User: What is the target, and where is its site?

Expert: It is an Amycolatopsis transcriptional regulator with an XRE-family helix-turn-helix domain, possibly just one domain of the protein. The site is largely helical, mixing alanines and a tryptophan with charged and polar residues. All structures and binding changes here come from computational modelling, not measurement.

User: The target sequence is: MHEATPELGAALRAARKNAHWGVRELARRVGVHPAVISSWELGHRTPKPLDVAGILGALGVVGEQRQWILRMALTADLDRSLPGG

The starting antibody Fv, numbered sequentially along each chain, is: VH: DVQLQESGPSLVKPSQTLSLTCSVTGDSVSRRYWSWIRKFPGNRLEYMGYVDFLGETFYNPSLKSRISITRDTSKNQYYLDLNSVTTEDTATYYCANGGLSYWGQGTLVTVSA VL: DIVLTQSPATLSVTPGNSVSLSCRASQSVNWFLHWYQQKSHESPRLLIKYVDTRDSGIPSRFRGRGRGTRFRLSINSVETEDFGMYFCQQRGYGNTTFGGGTKLEIK

Co-folded model of the target and the binder:
């Protein structure tokens, strides 16, 4: 698996920490179990682009930073959906 | 493992076009962002631009009238063309992925009469 | 463009000592700040992504911190292999930009 999923997870964790939110609060706001947030941030699972959009919306991430993370999410989703390396 | 390798001339005359190729193995050029970066004498790094997985480009505004980044997905390569070069374009040129986590070895291009 | 100002330009250190390198942005880059190492005759190597997350295989003596406009890279107990150039890089706004670099050299 290429580096897209761990990089996406690191970006999401950084976004949450920058907003001063805990994992449980983010999980509640986006409607998933806290373990799901943790697994996404650690790169153990790849969130769908819609899940990423929801997280970024909840955290107030806008503009070019939002677009960059969403592009990363699309790349990670393509890696999961296609045969590769 | 993703690997990138730059190739092209090491010497280019002023006013000509500098053309470089990046050959990619271990990943598909069609699936990712791919970047060009250069390092001037004196260790200054400059991001030049990228081509994305849709074939769309972004160029550093300081270069936008002179730069072209293209790709050939059948050869798994992407390219840099820099027009109307001067001695100030002398630098080591690197190809890299969009996240700048995989870099080629770099190729020194000297612009000299 | 966002200007990244690194200081000092050169840092001389005896192996075994710890150092801290500074990167300051002309406007907030939030957490979109990364650190690269470039040794002589090598390509840049990603060290730290998103302020404080080490890339795979990077030794724990490298630590990043900061937010907004002020960022630091710490290297605990500098080893001889650590000498070289260090660059910060942002991709938070518009064009990607790099800092001017800090040269870490033996004292």
């Amino acid at each position: 698996m290429h580096e897209a999923t761990p990089e996406l997870g690191a970006a999401l964790r950084a976004a949450r920490k920058n907003a001063h939110w805990g994992v449980r609060e983010l999980a509640r706001r986006v409607g998933v179990h806290p373990a799901v947030i943790s697994s996404w941030e650690l790169g153990h699972r790849t969130p769908k682009p819609l899940d990423v959009a929801g997280i970024l919306g909840a955290l107030g991430v806008v503009g070019e930073q939002r677009q960059w993370i969403l592009r990363m999410a699309l790349t990670a989703d393509l890696d999961r959906s296609l045969p590769g390396g | 493992d993703v690997q990138l390798q730059e190739s092209g001339p090491s010497l280019v005359k002023p006013s000509q076009t500098l053309s470089l190729t990046c050959s990619v193995t271990g990943d598909s050029v069609s699936r990712r962002y791919w970047s060009w970066i250069r390092k001037f004498p004196g260790n200054r790094l400059e991001y030049m631009g990228y081509v994305d997985f849709l074939g769309e480009t972004f160029y550093n505004p300081s270069l936008k009238s002179r730069i072209s980044i293209t790709r050939d997905t059948s050869k798994n390569q992407y390219y840099l063309d820099l027009n109307s070069v001067t001695t100030e374009d002398t630098a080591t040129y690197y190809c890299a992925n969009g996240g700048l986590s995989y870099w080629g070895q770099g190729t020194l291009v000297t612009v000299s009469a | 463009d966002i200007v990244l100002t690194q200081s000092p330009a050169t840092l001389s250190v005896t192996p075994g000592n710890s150092v801290s390198l500074s990167c300051r942005a002309s406007q907030s880059v939030n957490w979109f700040l990364h650190w690269y190492q470039q040794k002589s005759h090598e390509s840049p190597r990603l060290l730290i992504k998103y302020v404080d997350t080490r890339d795979s295989g990077i030794p724990s003596r490298f630590r990043g911190r900061g937010r907004g406009t002020r960022f630091r890279l710490s290297i605990n107990s500098v080893e001889t292999e650590d000498f070289g150039m260090y660059f910060c890089q942002q991709r938070g706004y518009g064009n990607t930009t790099f800092g001017g670099g800090t040269k870490l050299e033996i004292k």

The first trial is heavy p.Tyr33Leu/heavy p.Gly99Arg/light p.Phe32Gln. Tyr33 rests on target Trp68, Gly99 grazes target Glu7, and Phe32 contacts target Gln65, Trp68 and Ile69. Is binding enhanced?

Expert: No, predicted binding is diminished, and no reliable pose emerges. Losing aromatic packing may matter, but the mutations cannot be judged separately. The starting design remains the incumbent.

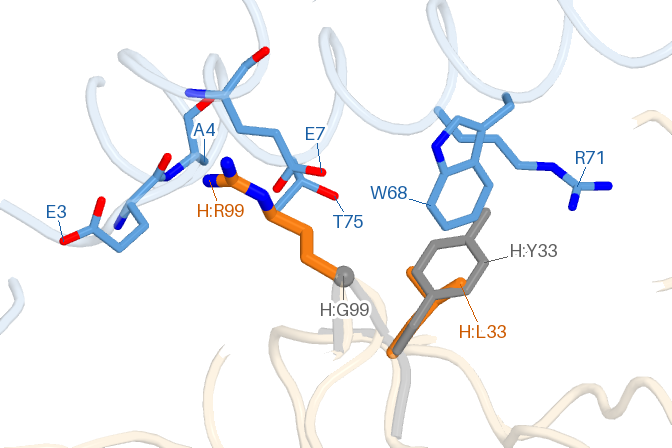
Heavy p.Tyr33Leu/p.Gly99Arg is overlaid on the earlier pose, with old side chains gray, new ones orange, and target residues including Glu7 and Trp68 blue. The close-ups each come from a single predicted structure, whose polar contacts are dashed; a bond that most other predictions lack is treated as absent in the text.

User: Light Gly92 in CDR-L3 brushes target Glu64 and Gln65. Does the p.Gly92Met variant bind more tightly than the incumbent?

Expert: No, less tightly in the model. Its placement is uncertain, so contacts offer no explanation.

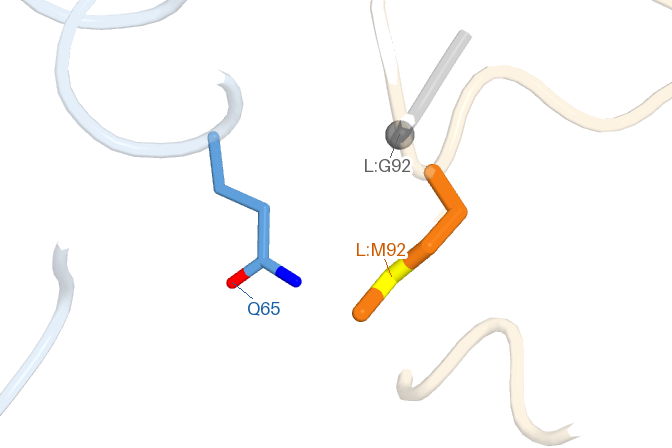
Light p.Gly92Met is shown with target Gln65.

User: Heavy Tyr50 in CDR-H2 hydrogen-bonds to target Arg71. Characterise the effect of p.Tyr50Lys.

Expert: Unfavourable: predicted binding suffers, with no dependable pose. Lysine's positive charge may repel the arginine.

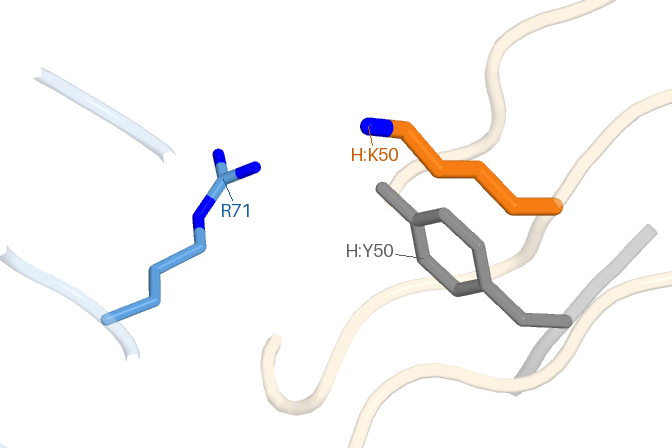
Heavy p.Tyr50Lys is shown with target Arg71.

User: Light Thr53 in CDR-L2 just reaches target Ala10. Does the antibody bind better with p.Thr53Tyr?

Expert: No, it is predicted to bind worse. The pose is unresolved, though the ring may be too bulky here.

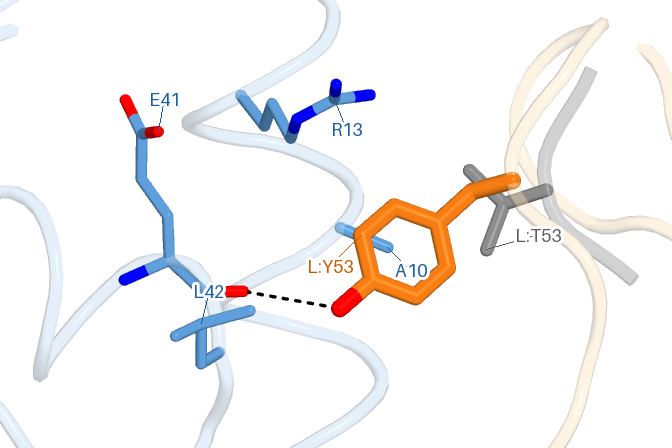
Light p.Thr53Tyr is shown with target Ala10 and Arg13.

User: Heavy Arg31 and Phe53 lie against target Leu82 and Leu74 respectively, while light Asp52 forms a salt bridge with target Lys17. Is binding enhanced by heavy p.Arg31Tyr/heavy p.Phe53Tyr/light p.Asp52Ser?

Expert: No, computed binding is diminished, without a trustworthy pose. Removing the salt bridge is a plausible cause, but it is not isolated.

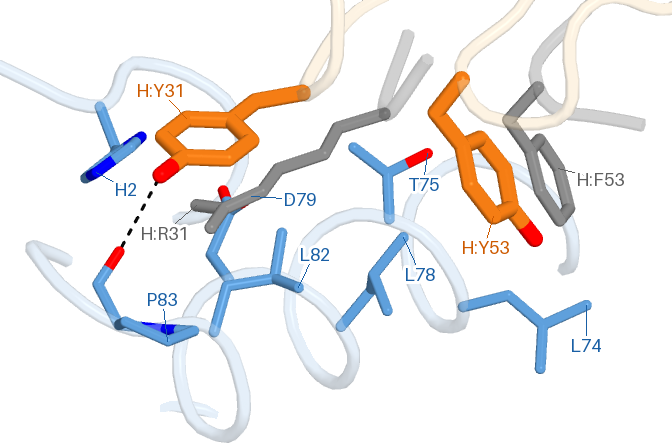
Heavy p.Arg31Tyr/p.Phe53Tyr is shown with target Leu74 and Leu82.

User: Heavy Gly99 in CDR-H3 skims target Glu7. Does the p.Gly99Thr variant bind more tightly?

Expert: Yes, far more tightly by prediction, and it becomes the incumbent. Thr99 packs against target Glu7 and hydrogen-bonds to it, and heavy Ser101 gains a hydrogen bond there too. These small hydroxyl-bearing side chains probably anchor the loop to the carboxylate.

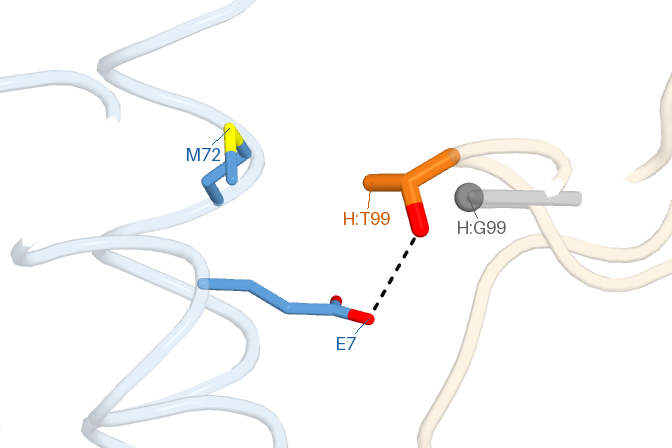
Heavy p.Gly99Thr is shown with target Glu7 and Met72.

User: Light Phe32 in CDR-L1 now sits against target Gln65 and Ile69. Characterise the effect of p.Phe32Tyr.

Expert: Strongly unfavourable: modelled binding suffers, and no convincing pose appears. The site may lack room or a partner for the added hydroxyl.

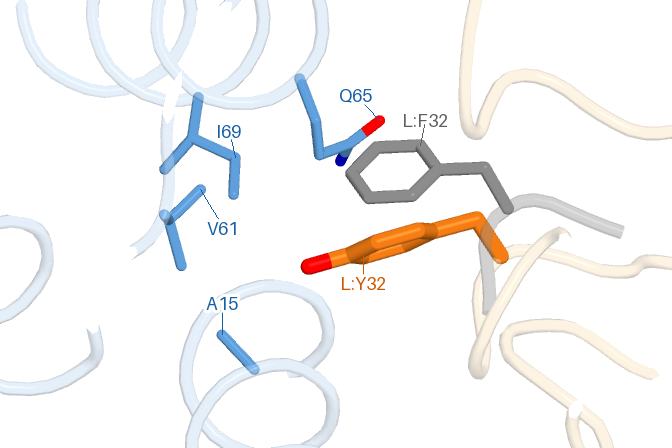
Light p.Phe32Tyr is shown with target Gln65 and Ile69.

User: In this incumbent, light Gly92 only grazes target Gln65. Is binding better with p.Gly92Met here?

Expert: No, it is predicted to be far worse. Met92 packs against target Gln65, but light Asn30 loses its packing there, and heavy Thr99 and Ser101 lose their bonds to target Glu7. New links from heavy Asp52 to target Arg71 and light Tyr50 to target Glu7 apparently cannot compensate.

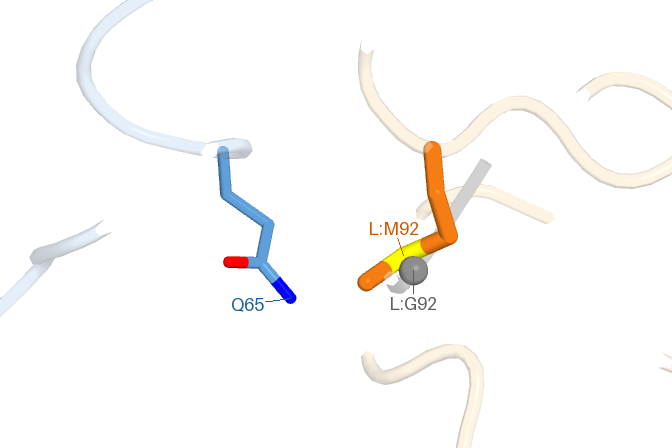
Light p.Gly92Met is shown with target Gln65.

User: Heavy Asn97 in CDR-H3 has marginal contact with target Glu7. Is binding enhanced by p.Asn97Tyr?

Expert: No, predicted binding is greatly diminished. Tyr97 meets target Glu3 and heavy Asp52 pairs with target Arg71, but heavy Ser101 loses its bond to target Glu7. The ring may disturb the loop.

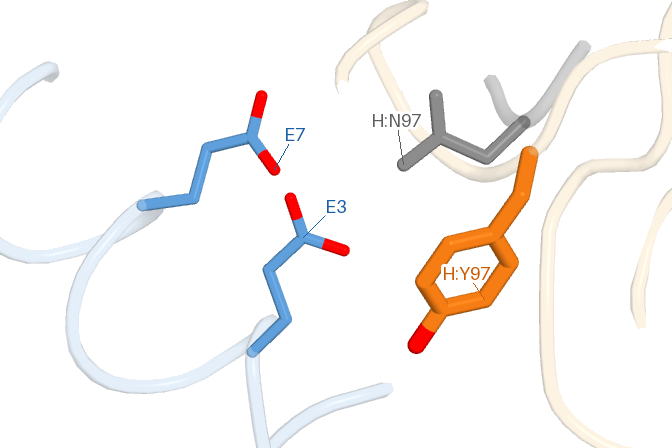
Heavy p.Asn97Tyr is shown with target Glu3 and Glu7.

User: Light p.Phe32Ala removes the ring that contacts target Gln65 and Ile69. Does this variant bind more tightly?

Expert: No, far less tightly in the model, with no settled pose. Since tyrosine also fares badly, the position seems to need phenylalanine's size and nonpolar tip.

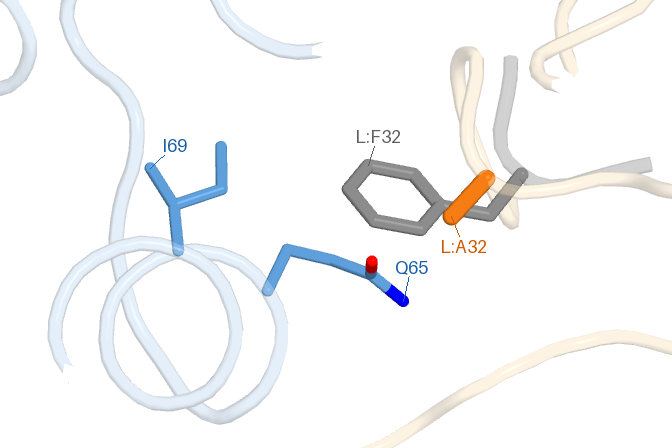
Light p.Phe32Ala is shown with target Gln65 and Ile69.

User: Heavy Arg32 in CDR-H1 rests on target Thr75 and forms a salt bridge with target Asp79. Characterise the effect of p.Arg32His.

Expert: Unfavourable: expected binding suffers greatly, and the pose is uncertain. Histidine, shorter and mostly neutral, probably cannot sustain the bridge.

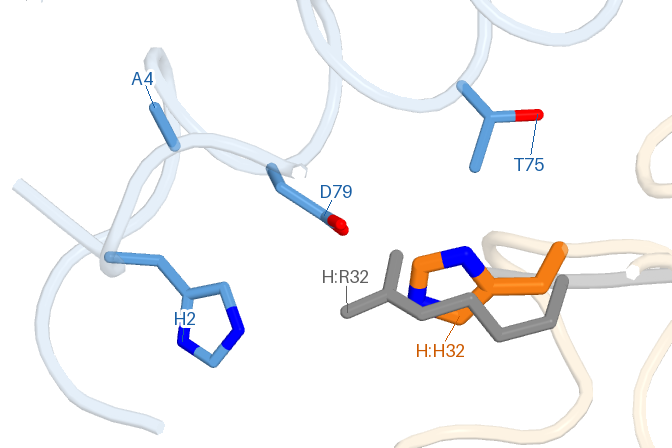
Heavy p.Arg32His is shown with target Thr75 and Asp79.

User: Light Trp31 covers target Ala14, Ala15, Asn18 and Val61. Light Gly92 brushes target Gln65, and the light Gly94 backbone hydrogen-bonds to target Glu64. Is binding better with p.Trp31Leu/p.Gly92Met/p.Gly94Phe?

Expert: Yes, predicted binding is better, and all three mutations carry forward. Leu31 contacts target Ala14, Lys17 and Asn18, while Met92 only skims target Glu64 and Gln65. Phe94 keeps the backbone bond and packs against target Glu64, Gln67, Trp68 and Arg71.

Elsewhere, heavy Asp52 gains a salt bridge to target Arg71, light Asn30 shifts from target Gln65 to Asn18, and light Arg67 bonds to that asparagine's backbone. The new aromatic packing may help, but no single mutation can take credit. Met92, harmful alone, is at least tolerated in this company.

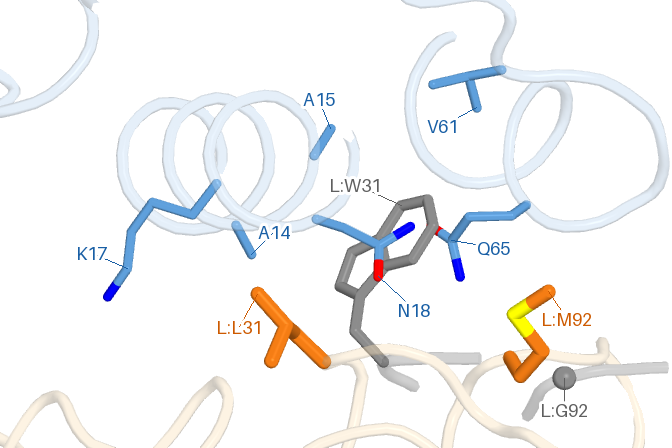
Light p.Trp31Leu/p.Gly92Met is shown with target Ala14, Lys17, Asn18 and Gln65.

User: Light Thr96 in CDR-L3 has no consistent target contact. Is binding enhanced by p.Thr96Gln?

Expert: No, modelled binding is diminished. Gln96 scarcely reaches target Trp68, while hydrogen bonds vanish from heavy Thr99 and Ser101 to target Glu7, and from light Arg67 to target Asn18. The harm seems indirect.

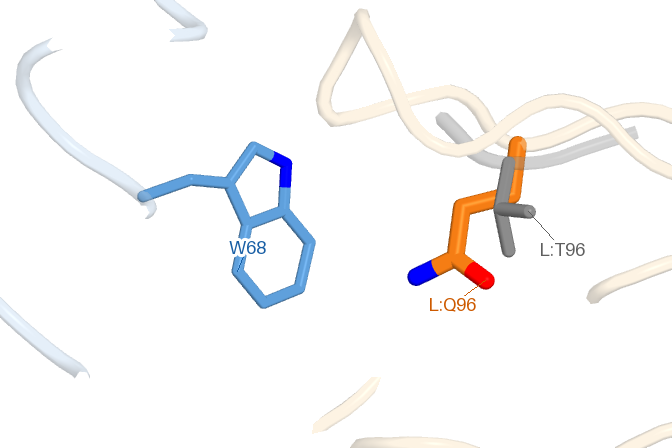
Light p.Thr96Gln is shown with target Trp68.

User: Light Met92 lightly touches target Glu64 and Gln65. Does the p.Met92Pro variant bind more tightly than the incumbent?

Expert: No, far less tightly by prediction. Pro92 packs against target Gln65 and their backbones hydrogen-bond, but light Arg91 loses its backbone bond to that residue, and heavy Ser101 its bond to target Glu7. Proline's rigidity may reshape the loop.

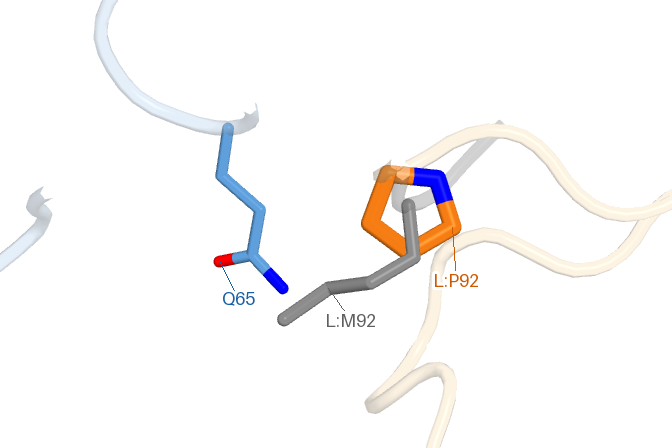
Light p.Met92Pro is shown with target Gln65.

User: Characterise the effect of light p.Met92Asn, which replaces the same methionine beside target Glu64 and Gln65.

Expert: Unfavourable: computed binding suffers. Asn92 grazes the same residues, but light Arg91 again loses its backbone bond to target Gln65. Position 92 may act through loop shape, in a way that depends on its neighbours.

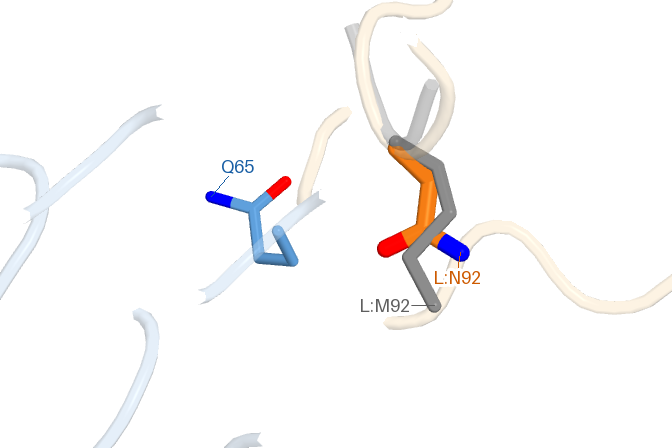
Light p.Met92Asn is shown with target Gln65.

User: Heavy Tyr33 in CDR-H1 now lies against target Trp68 and Arg71, hydrogen-bonding to the latter. Is binding better with p.Tyr33Thr?

Expert: Yes, it is predicted to be better, making this the incumbent. Thr33 hardly touches either residue. Heavy Tyr50 gains packing against target Arg71 as light Phe94 loses it, and light Arg67 loses a bond to target Asn18. The smaller residue may let Arg71 settle against heavy Tyr50, though the contacts do not clearly explain the gain.

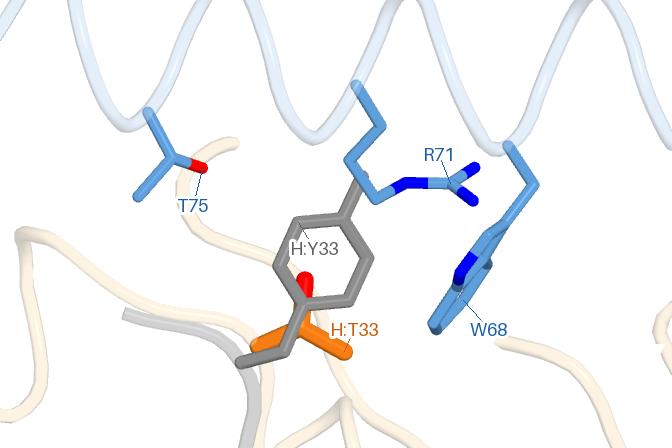
Heavy p.Tyr33Thr is shown with target Trp68, Arg71 and Thr75.

User: Which design is best overall?

Expert: The one carrying heavy p.Tyr33Thr/p.Gly99Thr and light p.Trp31Leu/p.Gly92Met/p.Gly94Phe. It is predicted to bind far better than the start, with a confidently modelled interface.

Its sequence is: VH: DVQLQESGPSLVKPSQTLSLTCSVTGDSVSRRTWSWIRKFPGNRLEYMGYVDFLGETFYNPSLKSRISITRDTSKNQYYLDLNSVTTEDTATYYCANGTLSYWGQGTLVTVSA VL: DIVLTQSPATLSVTPGNSVSLSCRASQSVNLFLHWYQQKSHESPRLLIKYVDTRDSGIPSRFRGRGRGTRFRLSINSVETEDFGMYFCQQRMYFNTTFGGGTKLEIK

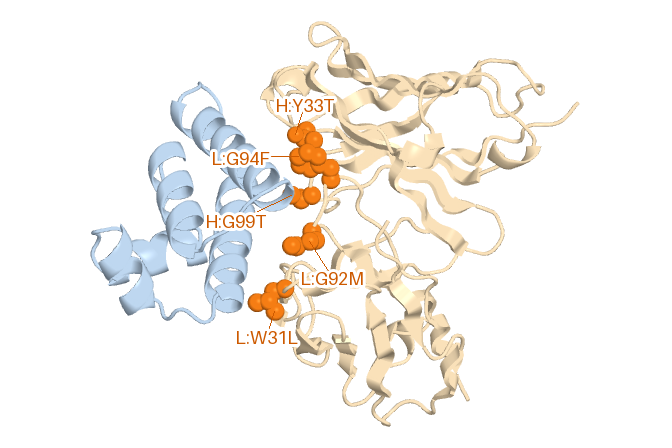
The whole complex shows the target in pale blue, the binder in pale orange and the mutated side chains as orange spheres.

User: What does this target want from a binder?

Expert: On the heavy chain, the predictions favour small hydroxyl donors at 99 and 101 for target Glu7, arginine at 32 for target Asp79, and Tyr50 and Asp52 around target Arg71, with threonine preferred to tyrosine at 33.

On the light chain, they favour phenylalanine at 32 near target Gln65, and the combination of Leu31, Met92 and Phe94, which lays nonpolar side chains against target Ala14 and Trp68. The best design also keeps light Tyr50 over the target's alanines and light Asp52 paired with target Lys17.

They disfavour lysine at heavy 50, tyrosine at heavy 97 or light 53, trimming or hydroxylating light Phe32, and changing light 92 on its own. Once the heavy chain's hydrogen bonds to target Glu7 are in place, every variant seen to break one is predicted to bind worse, even when it adds contacts elsewhere.